Mutating an antibody Fv against a DUF7660 domain-containing protein

The antibody covered a mostly helical surface of a DUF7660 domain-containing protein from Gammaproteobacteria. This surface combined aromatic and other hydrophobic side chains with several acidic ones and took in the target's C-terminal tail.

Target sequence: MERDVIRREVKSKDDFICFLTALMSDLQAHPDSWKNTDLTSFLRAMSSWVEDMGSFYLDESGNQKDITWQVFADMLSIARVYE

Starting heavy and light chains: VH: QVQLQESGPGLVAPSQSLSITCTVSGFSLTDEIINWVRQPPGKGLEWLGMILNERLTSYNSALKSRLSISKDNSKSQVFLKMNSLHTDDTARYYCARMKIGGRLYWGQGTTVTVSS VL: DIVLTQSPASLSASVGETVTITCRASGNIGKRFAWYQQKQGKSPQLLVYYTDNLEDGVPSRFSGSGSGTQYSLKINSLQPDDFGSYYCQHYYDYITFGGGTKLEIK

Residues are numbered sequentially along each chain, not by an antibody numbering scheme. At the start, the heavy chain lay over target Trp49, Met53, Phe56 and Ile78, while the light chain met the neighbouring stretch around target Glu51, Asp52 and Ser55.

All structures and effects of mutation described here were inferred by computation, not measured. Each variant was made from, and compared with, the best design so far, called the template.

1. The light Gly30Ser variant, altered in CDR-L1, was predicted to bind on a par with the template. The glycine had only grazed target Glu51, and the serine made no steady contact. A small polar side chain apparently mattered little at this edge of the site, and the glycine was kept.

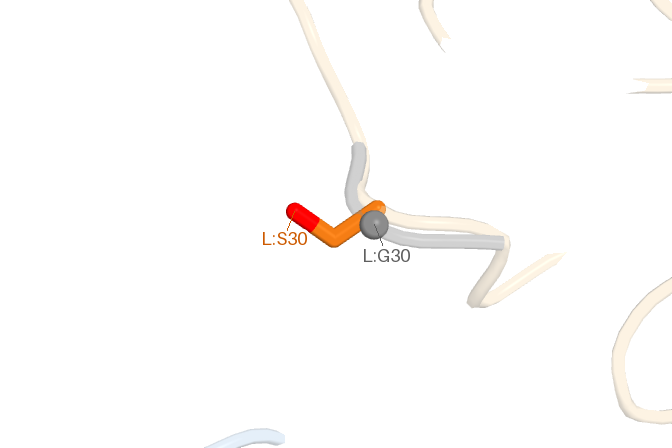
Light Gly30Ser, with no target residue near enough to draw; close-ups show the old side chain in gray, the new one in orange and target residues in blue. In every panel, a dashed line is a polar contact in that particular model; the text counts only contacts that most of the models share.

2. Once heavy Ile33Val was made in CDR-H1, the modelled interaction with the target was strengthened. Isoleucine had packed against target Trp49, Met53 and Tyr82, whereas valine kept the first two and exchanged Tyr82 for Phe56. Heavy Asp31 also gained contact with target Ile78, although heavy Asn73 lost its hydrogen bond to target Glu2. Valine is one carbon smaller but still hydrophobic, and may have let the loop settle better against this nonpolar patch. The variant became the template.

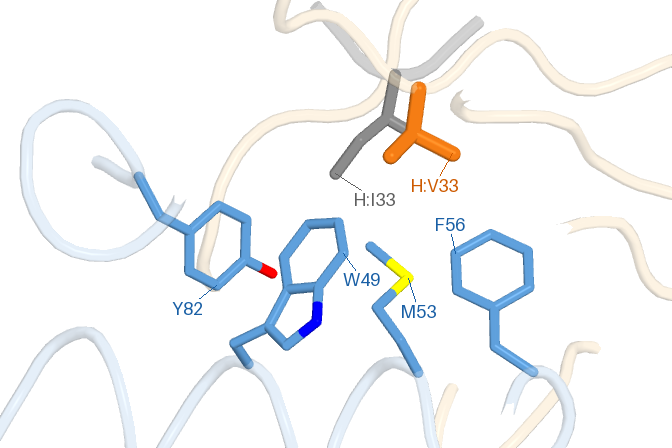
Heavy Ile33Val with target Trp49, Met53, Phe56 and Tyr82.

3. With heavy Arg55Asn in CDR-H2, predicted affinity was lower than the template's. Arginine had lain against target Gln70 and formed a salt bridge with target Asp74, but the short, neutral asparagine scarcely reached either. Heavy Leu52 also lost contact with target Ile78. A new hydrogen bond from heavy Asn53 to target Asp74 seemingly could not replace the arginine's reach and charge, so the arginine stayed.

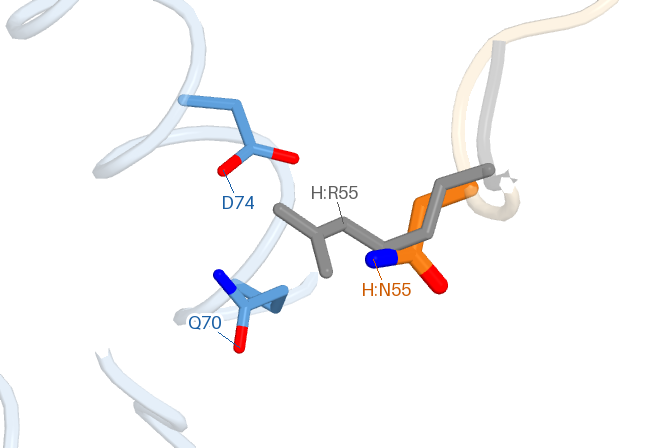
Heavy Arg55Asn with target Gln70 and Asp74.

4. The heavy Ile51Leu variant, also in CDR-H2, matched the template in predicted binding. Both isomers merely brushed target Phe56, which probably left little for a change of shape to affect. Hydrogen bonds appeared between heavy Asn73 and target Glu2 and between the backbones of light Asp93 and target Gly54, but brought no evident benefit. The template was unchanged.

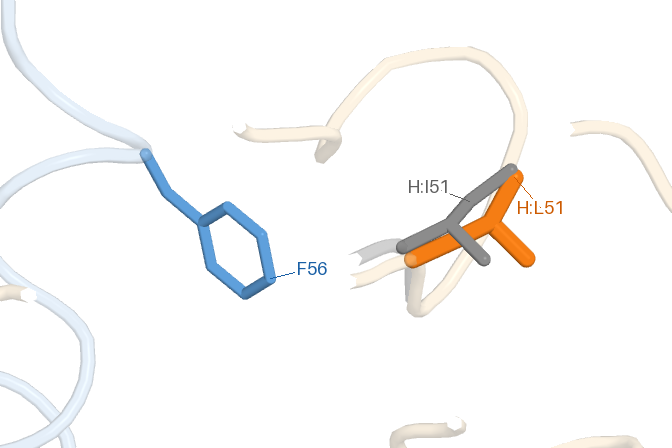
Heavy Ile51Leu with target Phe56.

5. After light Asp93Asn in CDR-L3, the computed interaction was preserved. In the template, the aspartate's backbone hydrogen-bonded to the backbones of target Glu51, Asp52 and Ser55, and the residue packed against target Gly54. Asparagine kept all of these except the bond to Asp52. Because this position bonded through its main chain, the side chain's charge probably counted for little. The mutation was not carried forward.

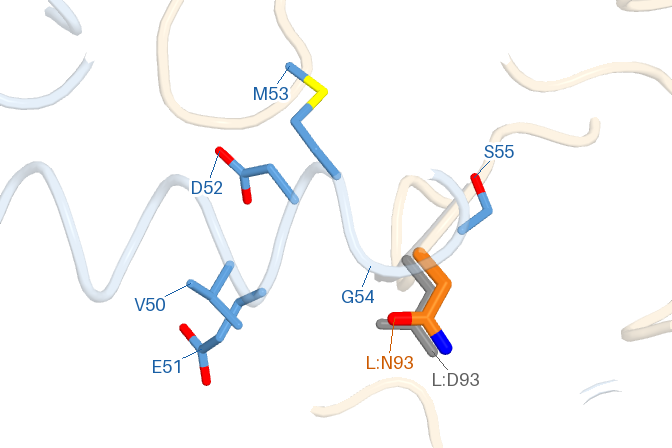
Light Asp93Asn with the target stretch from Val50 to Ser55.

6. The predicted affinity of the heavy Leu56Val variant, in CDR-H2, fell below the template's. Leucine had packed against target Phe56 and Tyr57, while valine reached only Phe56. Across the interface, light Tyr92 lost its packing against target Glu51, and light Asp93 lost its backbone bond to the same residue. Valine is shorter and branches at the beta carbon, next to the backbone, and either feature could have shifted how the antibody sat. Leucine was retained.

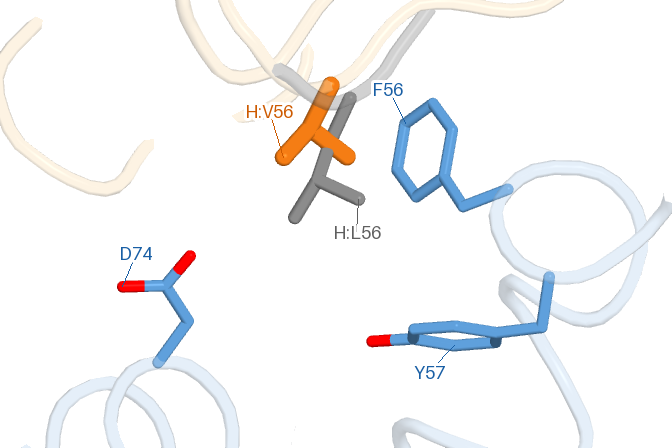
Heavy Leu56Val with target Phe56, Tyr57 and Asp74.

7. The heavy Thr57Ile variant, one step along CDR-H2, was expected to bind about as well as the template. Threonine had only skimmed target Ser55 and Phe56, and isoleucine only skimmed Phe56. The added hydrophobic bulk apparently found no target surface to cover, and the threonine remained.

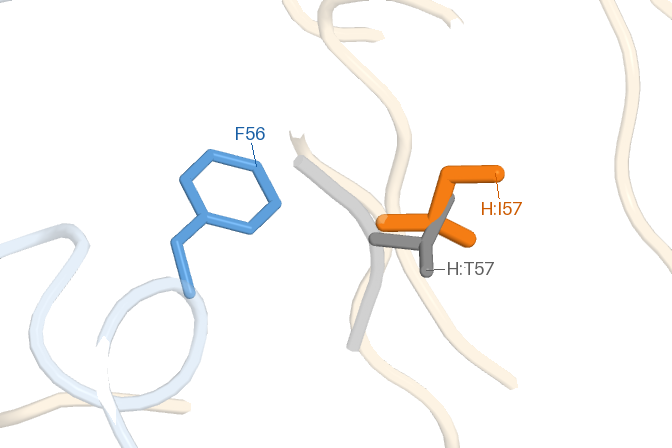
Heavy Thr57Ile with target Phe56.

8. Once heavy Ser58Gly was made in CDR-H2, the predicted interaction was undermined. Serine had hydrogen-bonded to target Ser55 and packed against both it and Phe56. Glycine, lacking a side chain, kept just a glancing contact with Phe56. The loss spread, as heavy Val33 and Leu52 came away from target Phe56 and heavy Asp31 from target Ile78. New hydrogen bonds from light Asp93 and Tyr94 to target Ser55, and a salt bridge from heavy Lys64 to target Glu60, did not compensate. The serine, which was kept, probably helped hold the heavy chain against the hydrophobic patch.

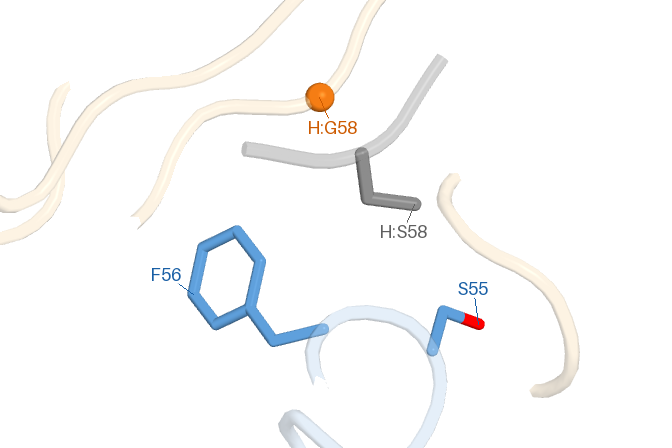
Heavy Ser58Gly with target Ser55 and Phe56.

9. For heavy Leu56Asn, predicted affinity was about the same as the template's, and the leucine stayed. Asparagine packed against target Phe56 but not Tyr57, and heavy Ser58 lost its packing against target Ser55. Since valine had also lost Tyr57, that contact alone was unlikely to explain variant 6. Asparagine is polar but branches at the same carbon as leucine, suggesting that shape mattered more here than hydrophobicity.

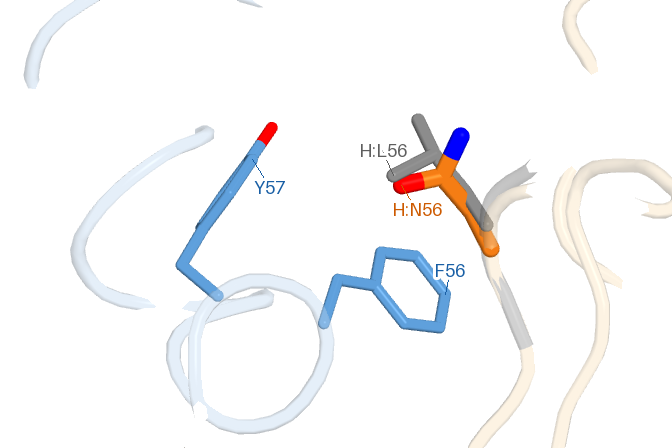
Heavy Leu56Asn with target Phe56 and Tyr57.

10. The heavy Leu56Ile variant underperformed the template in predicted binding and was set aside. Isoleucine kept target Phe56 and traded Tyr57 for Asp74, while light Asp93 gained contact with target Leu58. As with valine, light Tyr92 and Asp93 lost their contacts with target Glu51. Isoleucine is as large as leucine, so small size could not account for both setbacks. The simplest inference was that this position tolerated beta branching poorly.

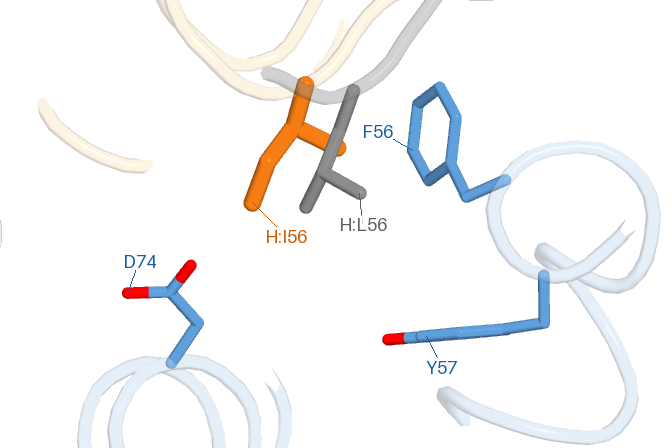
Heavy Leu56Ile with target Phe56, Tyr57 and Asp74.

11. With light Tyr91His in CDR-L3, the modelled interaction grew stronger. Tyrosine had simply packed against target Asp52, whereas histidine formed a hydrogen bond with it. The smaller ring carries nitrogens that can donate such a bond, which probably made it a better partner for an acidic residue. This variant became the template, carrying heavy Val33 with it.

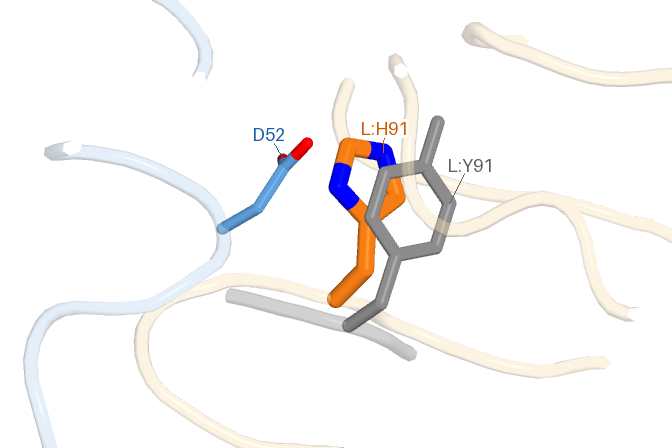
Light Tyr91His with target Asp52.

12. The light Tyr50Ser variant, in CDR-L2, had a computed affinity similar to the template's. Tyrosine had made only marginal contact with target Ser48 and Glu51, and serine made none that persisted. The ring seemed to contribute little in this template, but removing it gained nothing, so it was kept.

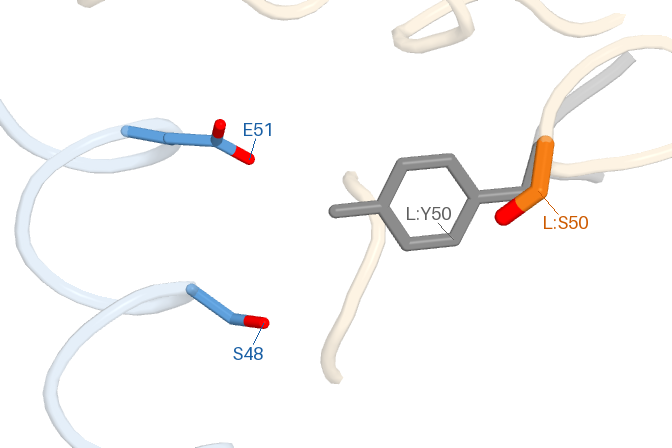
Light Tyr50Ser with target Ser48 and Glu51.

13. The light Arg32Thr variant, in CDR-L1, was predicted to outperform the template. Arginine had packed against target Glu51 and formed a salt bridge with it, and threonine kept only the packing. However, neighbouring light Lys31 took over the salt bridge, and light Tyr50 gained a hydrogen bond to target Asp52. Heavy Leu56 lost contact with target Tyr57, and light Asp93 lost its backbone bond to target Glu51. Removing the bulky arginine may have let its neighbours serve both acidic residues better. The variant became the template.

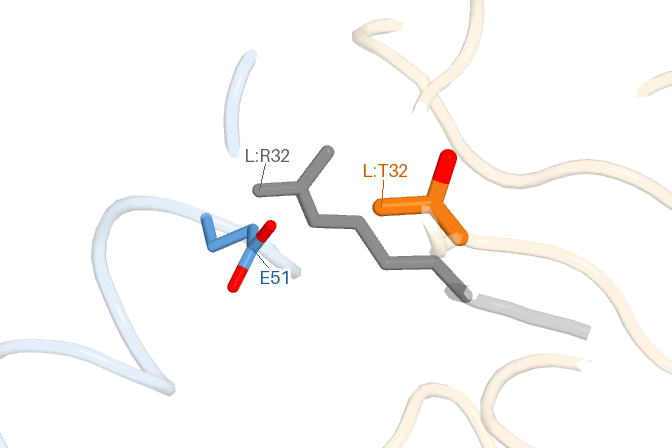
Light Arg32Thr with target Glu51.

14. Once light Tyr94Asp was made in CDR-L3, the predicted interaction stayed much as in the template. Tyrosine had rested against target Ser55 and Leu58, while aspartate hardly reached Ser55. Heavy Leu56 regained contact with target Tyr57. Either that offset the loss or the ring's packing was worth little, and the contacts did not settle which. The tyrosine was retained.

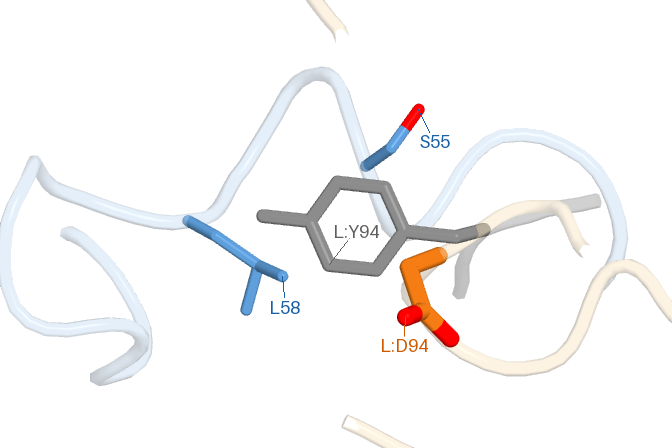
Light Tyr94Asp with target Ser55 and Leu58.

15. The light Tyr94Trp variant's expected affinity was level with the template's. Tryptophan covered the same target residues as tyrosine, Ser55 and Leu58, while light Asp93 lost a backbone hydrogen bond to target Ser55. With a small acid and a larger ring faring alike, this position appeared permissive. The template was unchanged.

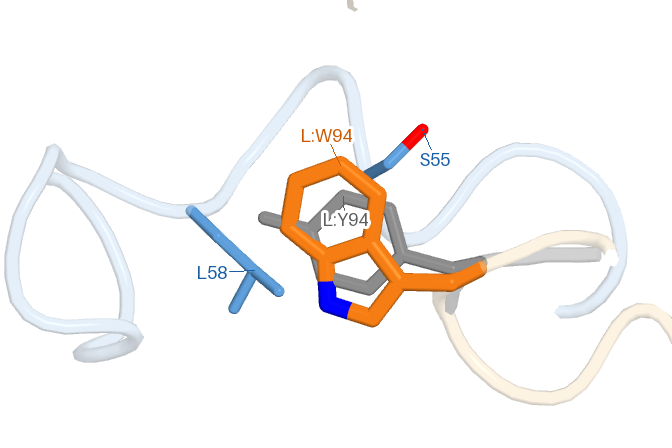
Light Tyr94Trp with target Ser55 and Leu58.

16. The heavy Met98Trp variant, in CDR-H3, paralleled the template in predicted binding. Methionine had packed against target Met53. Tryptophan kept that contact and added both packing and a hydrogen bond with target Tyr82. The contacts do not explain why these additions brought no gain, and the methionine stayed.

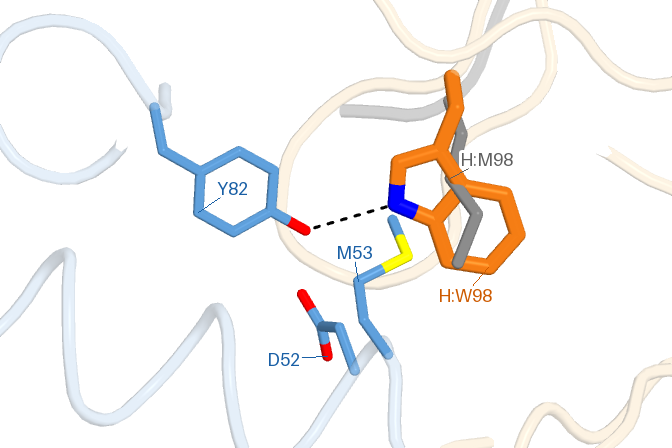
Heavy Met98Trp with target Asp52, Met53 and Tyr82.

The best design overall was variant 13, which combined heavy Ile33Val with light Arg32Thr/Tyr91His. It was predicted to bind far better than the starting antibody, and its interface was modelled with confidence.

Final heavy and light chains: VH: QVQLQESGPGLVAPSQSLSITCTVSGFSLTDEVINWVRQPPGKGLEWLGMILNERLTSYNSALKSRLSISKDNSKSQVFLKMNSLHTDDTARYYCARMKIGGRLYWGQGTTVTVSS VL: DIVLTQSPASLSASVGETVTITCRASGNIGKTFAWYQQKQGKSPQLLVYYTDNLEDGVPSRFSGSGSGTQYSLKINSLQPDDFGSYYCQHHYDYITFGGGTKLEIK

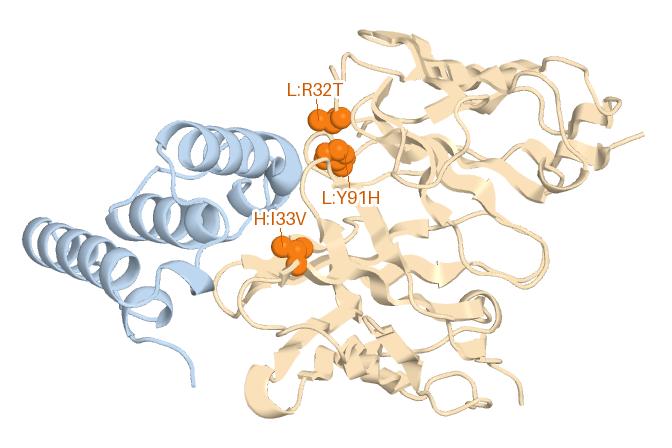
The final complex, with the target in pale blue, the antibody in pale orange and the side chains that differ from the start as orange spheres.

On this target, the predictions favored nonpolar packing against Trp49, Met53, Phe56 and Ile78. Heavy Val33, Met50, Leu52 and Met98 supplied it, with valine preferred to isoleucine at heavy 33. Beside this patch, they favored serine at heavy 58 to hydrogen-bond with target Ser55, and leucine or asparagine at heavy 56. Heavy Ile100 against the target's tail and heavy Asp31 paired with target Arg80 also persisted in the models, although neither was mutated.

The target's acidic residues were best served by well-placed positive charges and hydrogen-bond donors: heavy Arg55 for Asp74, light Lys31 for Glu51, and light His91 and Tyr50 for Asp52. At light 32, compact threonine was preferred to arginine. The predictions argued against beta-branched residues at heavy 56, glycine at heavy 58 and trading heavy Arg55 for a short, neutral side chain. Extra bulk at heavy 57, heavy 98 or light 94 offered no predicted advantage.